# Side-chain changes in a nanobody against Trichinella dynein light chain

An isoleucine on a β-strand of the target, Trichinella dynein light chain, lay where the nanobody's CDR2 and CDR3 loops converged. Both loops paired with the target's backbone, and basic binder residues formed salt bridges with target aspartates. All structures and binding changes described here were computed, not measured.

Target sequence: MSDHLEKFEKSLSEKYSRNVVILCQEMPNRYVALAVHVAAKGINRELPMEKIVDRIVEACTRAKGHSHWNCIAAPRFGFDVSYAEEYMLQFKIDNHSFLLFRTKEKCGNGEEE

Starting nanobody: QVQLVETGGGLVQAGGSLRLSCAASGRSLSSYNIAWFRQAPGTEREFVALILTNGIKIYADSVKGRFVISRDNDKNMAYLQMNSLKSEDTAIYYCGAIDSGIRRIVLSSGGISYWGQGTQVTVSS

Predicted structure:
Amino acid sequence: MSDHLEKFEKSLSEKYSRNVVILCQEMPNRYVALAVHVAAKGINRELPMEKIVDRIVEACTRAKGHSHWNCIAAPRFGFDVSYAEEYMLQFKIDNHSFLLFRTKEKCGNGEEE
Amino acid sequence: QVQLVETGGGLVQAGGSLRLSCAASGRSLSSYNIAWFRQAPGTEREFVALILTNGIKIYADSVKGRFVISRDNDKNMAYLQMNSLKSEDTAIYYCGAIDSGIRRIVLSSGGISYWGQGTQVTVSS
């Protein structure tokens, strides 16, 4: 883990008083900070996980309005993904695992070119 | 609306392999994310594997490297190839379909739109 990522991860953990672990980051730090903020606040408020994933998607969509954002959560479980090519963030807050990623528009005439 | 039927369960020795199949009818599987869950006696259903409509595959840590999820949309089938089986893999395995797209998925039993009836997998030592 790079020194910059480790410091960033530690600062997030301290800010929210939770164990934040960044497992895979292929997006700018500002989106990571946004996603972690929304997730941590939702966890602190004890929102249903469905609401938390909705809020993450909504926040990222507002920040990057022409992107299609997706969030998958696995309460109390870890998971691994076989995916490499789009904006992707895999993180944990305590025992809550999250995968956030951007997809290209799948439907429509532009799919596959 | 979609009906799912699992097959391929059975008794197998530890270290062995099995391939589970999930046959869909009523609707095409191509528009669904497909998941496998399992349930051992006295436990809640737990997530095993997921394949999204865009082909992304997600695995529980406990099966990563041993199990492979796949789908064949032309045959309206999904599969779970299970290798290097352990006694801890003994459970009823369920195929599930998620019809809400890929934007927001929670990998719990409540996040699944349609379930199959399950197929028993028993791993003996």

Numbering runs sequentially along each chain, without an antibody scheme. Each step mutated the working design, the best binder up to that point.

## 1. L107I

The L107I variant was predicted to engage the target more strongly than the starting nanobody did, and it became the working design. This CDR3 residue kept its backbone hydrogen bond to target Ala73 and its packing against Ile72, but lost Ala74. These contacts did not explain the gain.

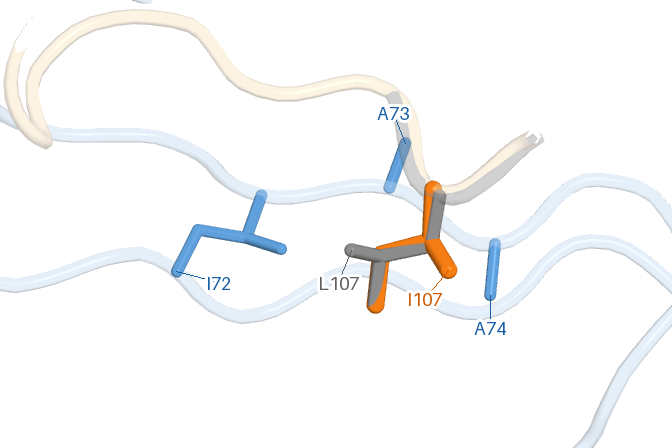
L107I, with the old side chain in gray, the new one in orange and target Ile72, Ala73 and Ala74 in blue. Dashes in these pictures mark polar contacts in a single prediction; some don't hold up in repeat predictions, and the text doesn't count them.

## 2. I102V

I102V gave a weaker predicted binder than the working design and was discarded. In CDR3, valine touched target Asn70 and Phe101 as isoleucine had. Being one carbon smaller, it may have filled that space less fully.

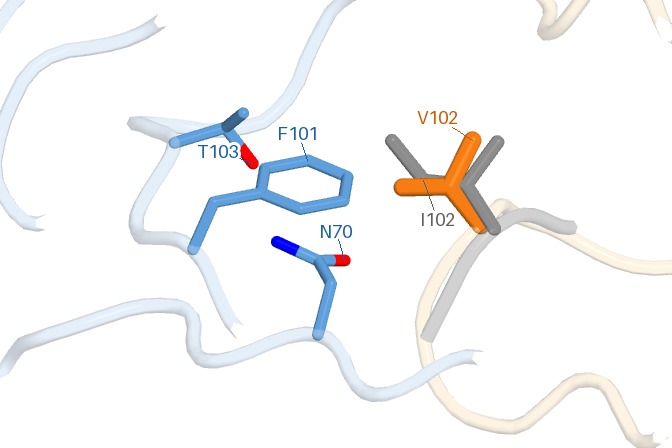
I102V beside target Asn70, Phe101 and Thr103.

## 3. I56L+I58L

With I56L+I58L in place, the binder outperformed the working design in the model, and both CDR2 mutations were kept. Binder residue 56 retained target Tyr83 and Phe101 but left Glu85, while residue 58 still met target Ile72, Phe79 and Leu99. Leucine's shape may have suited this hydrophobic surface, although neither mutation was tested alone.

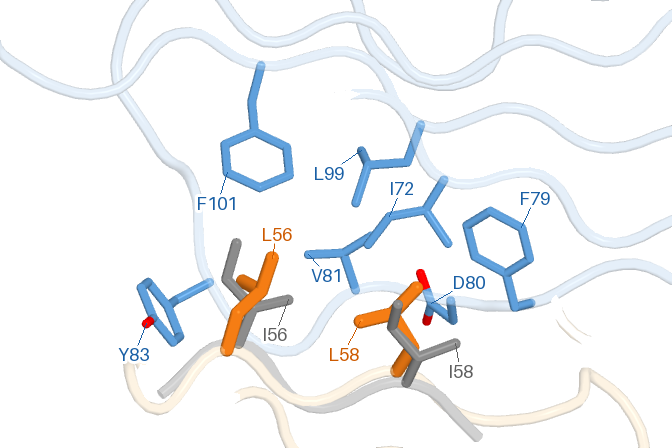
I56L+I58L among target Ile72, Phe79, Tyr83, Leu99 and Phe101.

## 4. L52I+Y59I

The L52I+Y59I mutations compromised predicted affinity and were dropped. In CDR2, residue 52 still touched target Ile72, and residue 59 kept its backbone bond to target Asp80. Binder Asp61 even gained a backbone bond to target Gly78, so the contacts left the decline unexplained.

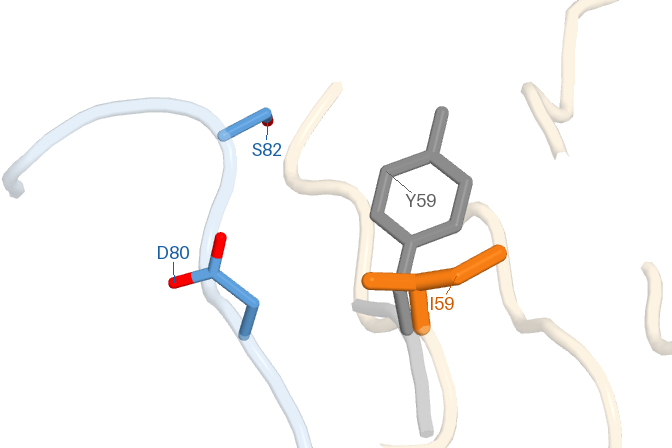
Y59I near target Asp80 and Ser82.

## 5. Y59R+R104T

Y59R+R104T strengthened modelled binding and was carried forward. Binder Arg59 added a salt bridge to its backbone bond with target Asp80. In CDR3, Thr104 replaced a salt bridge to target Asp54 with a hydrogen bond, still resting against Val53, Asp54 and Val57 of the target's helix. The new charge pair plausibly helped, but its contribution was not isolated.

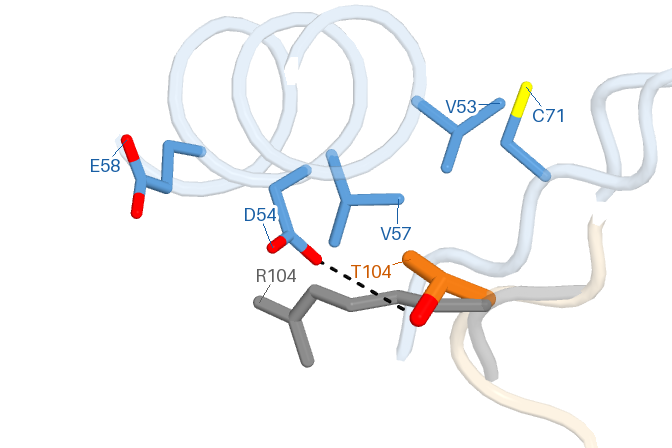
R104T beside target Val53, Asp54 and Val57.

## 6. L58V+R59Y+I107L

In this binder, L58V+R59Y+I107L left predicted binding about the same and was not adopted. Binder Val58 kept target Phe79 but lost Ile72 and Leu99. Binder Tyr59 gave up the salt bridge, and Leu107 lost target Phe77. New packing of binder Arg103 against target His68 and Asn70 may have offset these losses.

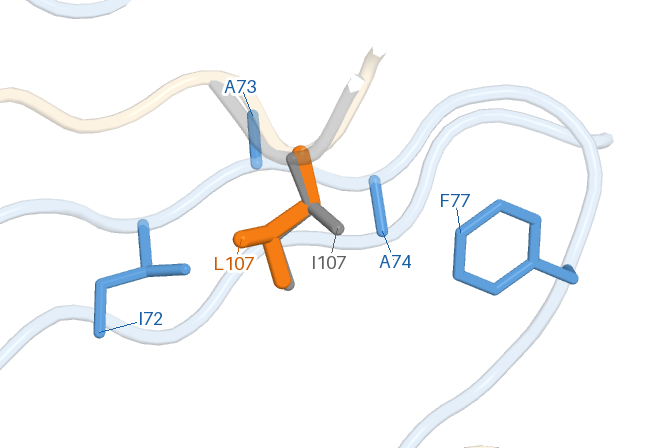
I107L with target Ile72, Ala73, Ala74 and Phe77.

## 7. T104Y+V106I

The T104Y+V106I variant was predicted to engage the target far less strongly than the working design, which was retained. Binder Tyr104 kept only target Val53, losing Val57 and the hydrogen bond to Asp54. Binder Val106 had nestled among target Met49, Glu50, Val53 and Pro75, whereas isoleucine merely grazed Glu50. The added bulk probably kept CDR3 from seating against the helix.

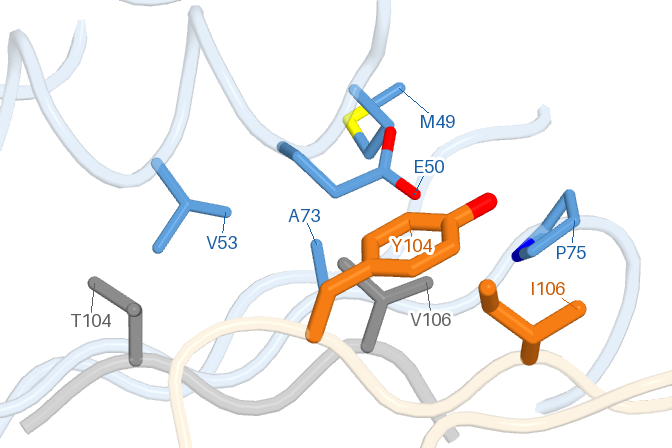
T104Y+V106I near target Met49, Glu50, Val53 and Pro75, with the old binder overlaid on the new pose.

## 8. L58F

L58F yielded a weaker computed binder and was set aside. The ring kept leucine's contacts with target Ile72, Phe79 and Leu99 and added Val81. However, binder Leu52 lost target Phe101, and binder Asp61 lost its backbone bond to target Gly78, suggesting that the larger side chain displaced its surroundings.

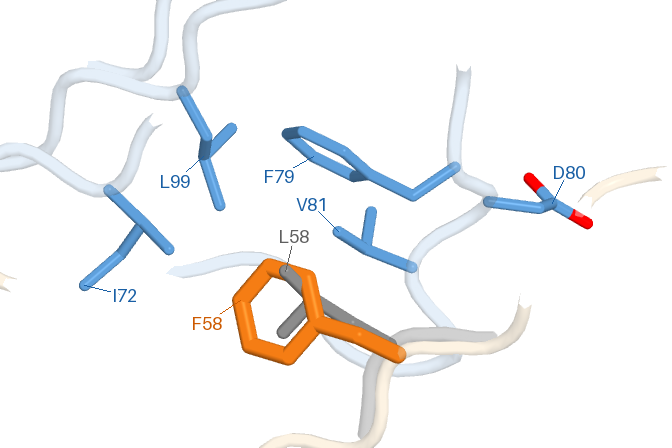
L58F among target Ile72, Phe79, Val81 and Leu99.

## 9. I105F

With I105F in place, the binder roughly matched the working design in predicted affinity, and isoleucine stayed. Either CDR3 residue lay against target Ile72 and formed backbone bonds with Cys71 and Ala73. Such bonds need no particular side chain, which may explain the tolerance.

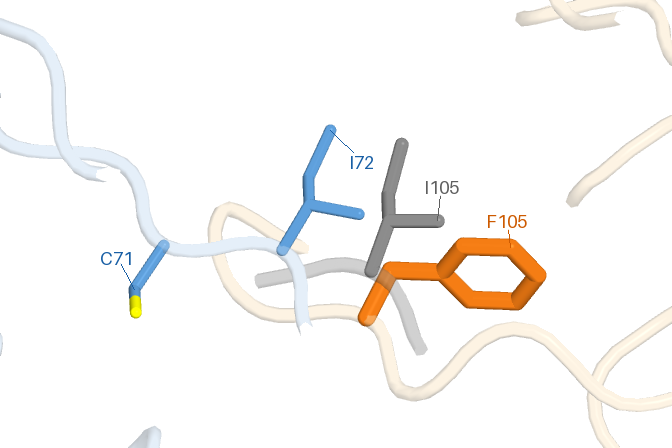
I105F beside target Cys71 and Ile72.

## 10. L52F+L56F+R59K

The L52F+L56F+R59K mutations severely compromised predicted affinity and were rejected. Binder Phe52 kept target Ile72 and Phe101, while Phe56 exchanged target Val81 for Ala84 and Glu85. Binder Lys59 held the backbone bond to target Asp80 but, despite its charge, lost the salt bridge. That loss, aromatic crowding or both could have been responsible.

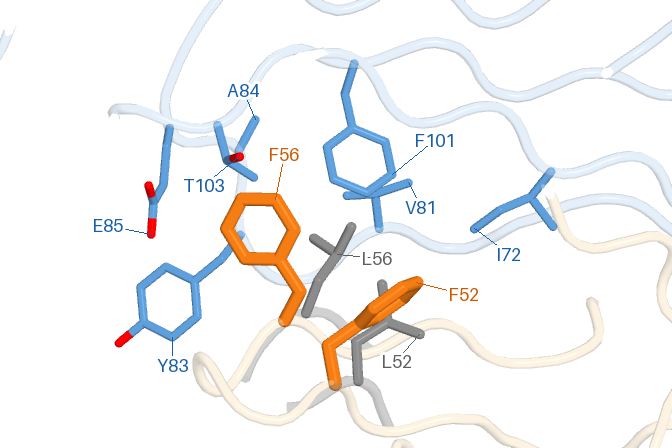
L52F+L56F near target Ile72, Tyr83, Ala84, Glu85 and Phe101.

## 11. L58W+I102T

L58W+I102T greatly weakened modelled binding and was not kept. Binder Trp58 additionally reached target Phe77, but binder Lys57 and Arg59 lost their backbone pairing with target Ser82 and Asp80. The smaller, polar Thr102 no longer held target Asn70 or Phe101. Tryptophan may have wedged CDR2 away, although the two effects were not separated.

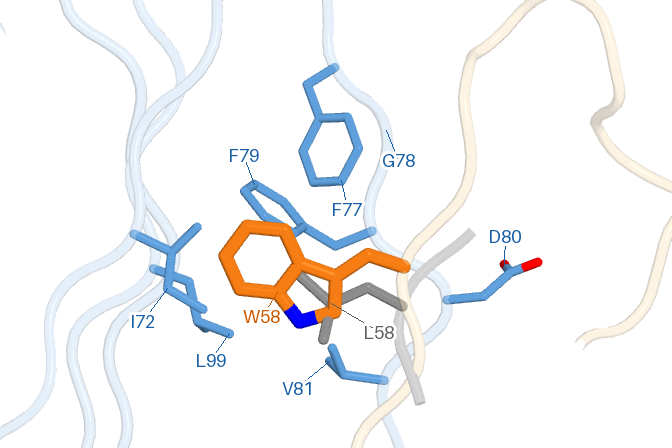
L58W among target Ile72, Phe77, Phe79 and Leu99.

## 12. R59L+I102V+R103E

In this binder, R59L+I102V+R103E sharply reduced predicted binding and was discarded. Binder Leu59 lost both the salt bridge and the backbone bond to target Asp80, and Val102 made no lasting contact. In CDR3, Glu103 kept its backbone bond to target Cys71 but lost arginine's packing against Val57 and salt bridge with Asp54. Removing positive charge near these aspartates was probably costly.

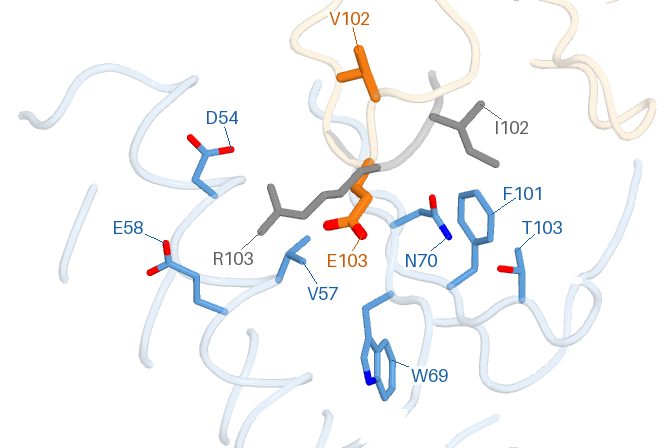
I102V+R103E near target Asp54, Val57, Asn70 and Phe101.

## 13. K57S+L58V+I107L

The K57S+L58V+I107L variant was predicted to engage the target more strongly than the working design did, and replaced it. In CDR2, Ser57 kept the backbone bonds to target Ser82 and traded lysine's packing for a side-chain hydrogen bond. Binder Val58 retained only target Phe79, which Leu107 now also reached, and binder Arg103 gained a hydrogen bond to target Asn70. L58V+I107L had also appeared in the neutral step 6, so having Ser57, Arg59 or both probably made the difference.

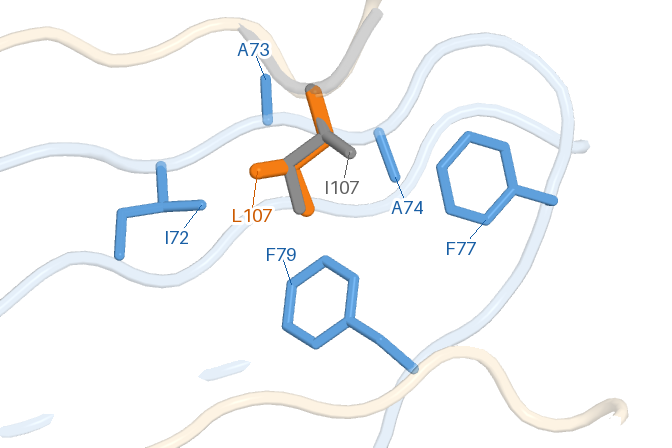
I107L with target Ile72, Ala74, Phe77 and Phe79.

## 14. S57H+T104K

S57H+T104K produced a weaker predicted binder and was dropped. Binder His57 kept the backbone bonds to target Ser82 but lost serine's extra hydrogen bond. Binder Lys104 formed a salt bridge with target Asp54 in place of threonine's hydrogen bond. Short polar side chains may have fitted these sites better, even without a charge pair.

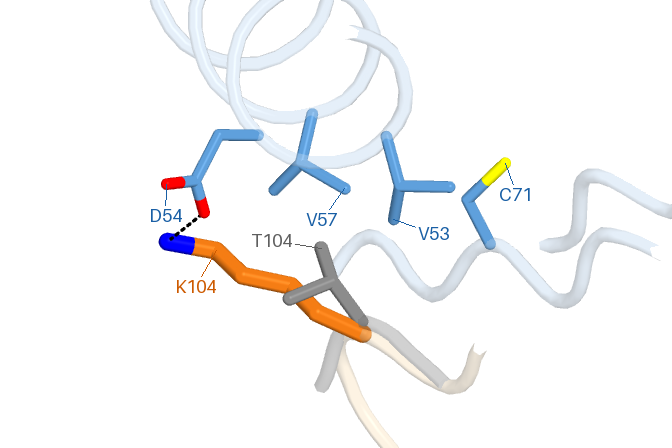
T104K beside target Val53, Asp54 and Val57.

## 15. R59F+R103W

With R59F+R103W in place, the binder fell far below the working design in predicted affinity, so both arginines stayed. Binder Phe59 could not form the salt bridge to target Asp80. Binder Trp103 still touched target His68 but lost Trp69 and Asn70, including the hydrogen bond. Both positions kept their backbone bonds, which pointed to side-chain interactions as the likely cause.

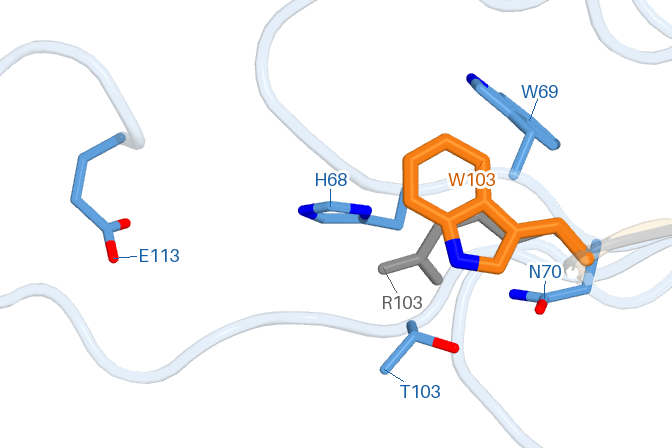
R103W near target His68, Trp69 and Asn70.

## 16. T104S+L107G

T104S+L107G greatly weakened computed binding and was rejected. Binder Ser104 preserved the hydrogen bond to target Asp54 but lost Val57. Binder Gly107 kept its backbone bond to target Ala73 while forfeiting all packing against Ile72, Ala74, Phe77 and Phe79. Backbone pairing by binder Arg59 and Asp61 also disappeared. Emptying the hydrophobic site was a plausible cause, though not tested alone.

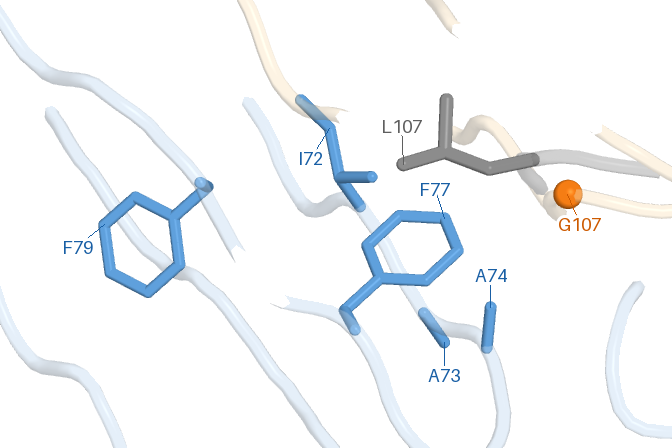
L107G with target Ile72, Ala74, Phe77 and Phe79.

## The final design and the target's preferences

The best design came from step 13 and carried I56L+K57S+I58V+Y59R+R104T relative to the start, with residue 107 restored to leucine. It was predicted to bind far better than the starting nanobody, and its interface was modelled with confidence.

Final nanobody: QVQLVETGGGLVQAGGSLRLSCAASGRSLSSYNIAWFRQAPGTEREFVALILTNGLSVRADSVKGRFVISRDNDKNMAYLQMNSLKSEDTAIYYCGAIDSGIRTIVLSSGGISYWGQGTQVTVSS

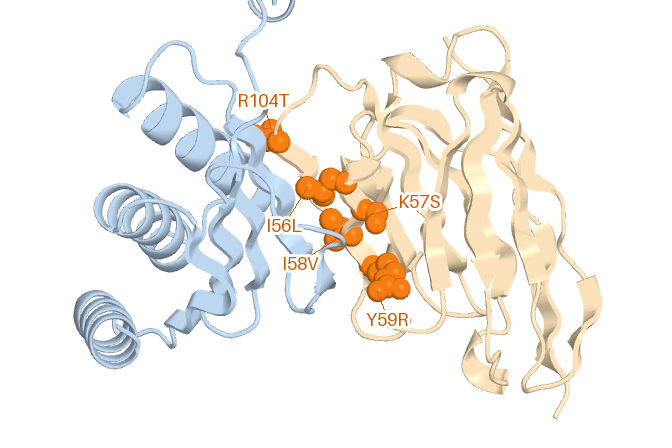
The final complex, with the target in pale blue, the binder in pale orange and side chains that differ from the start as orange spheres.

The predictions favored backbone pairing on both loops: binder residues 57 and 59 with target Ser82 and Asp80, and binder residues 103, 105 and 107 with target Cys71 and Ala73. Around these bonds, they favored moderately sized aliphatic side chains on the binder: leucine at 52 and 56, valine or leucine at 58, isoleucine at 102, valine at 106, and leucine or isoleucine at 107. Position 105 also accepted phenylalanine.

The preferred polar residues were Arg59 facing target Asp80, Arg103 beside target Asn70, and the small hydroxyl-bearing Ser57 and Thr104 facing target Ser82 and Asp54. The predictions disfavored aromatic rings at binder position 58, shortening Ile102, and combinations that put rings at 52 and 56, crowded the helix at 104 and 106, removed both arginines or placed glycine at 107. Most of these preferences rested on combined mutations and so remained inferences for any single position.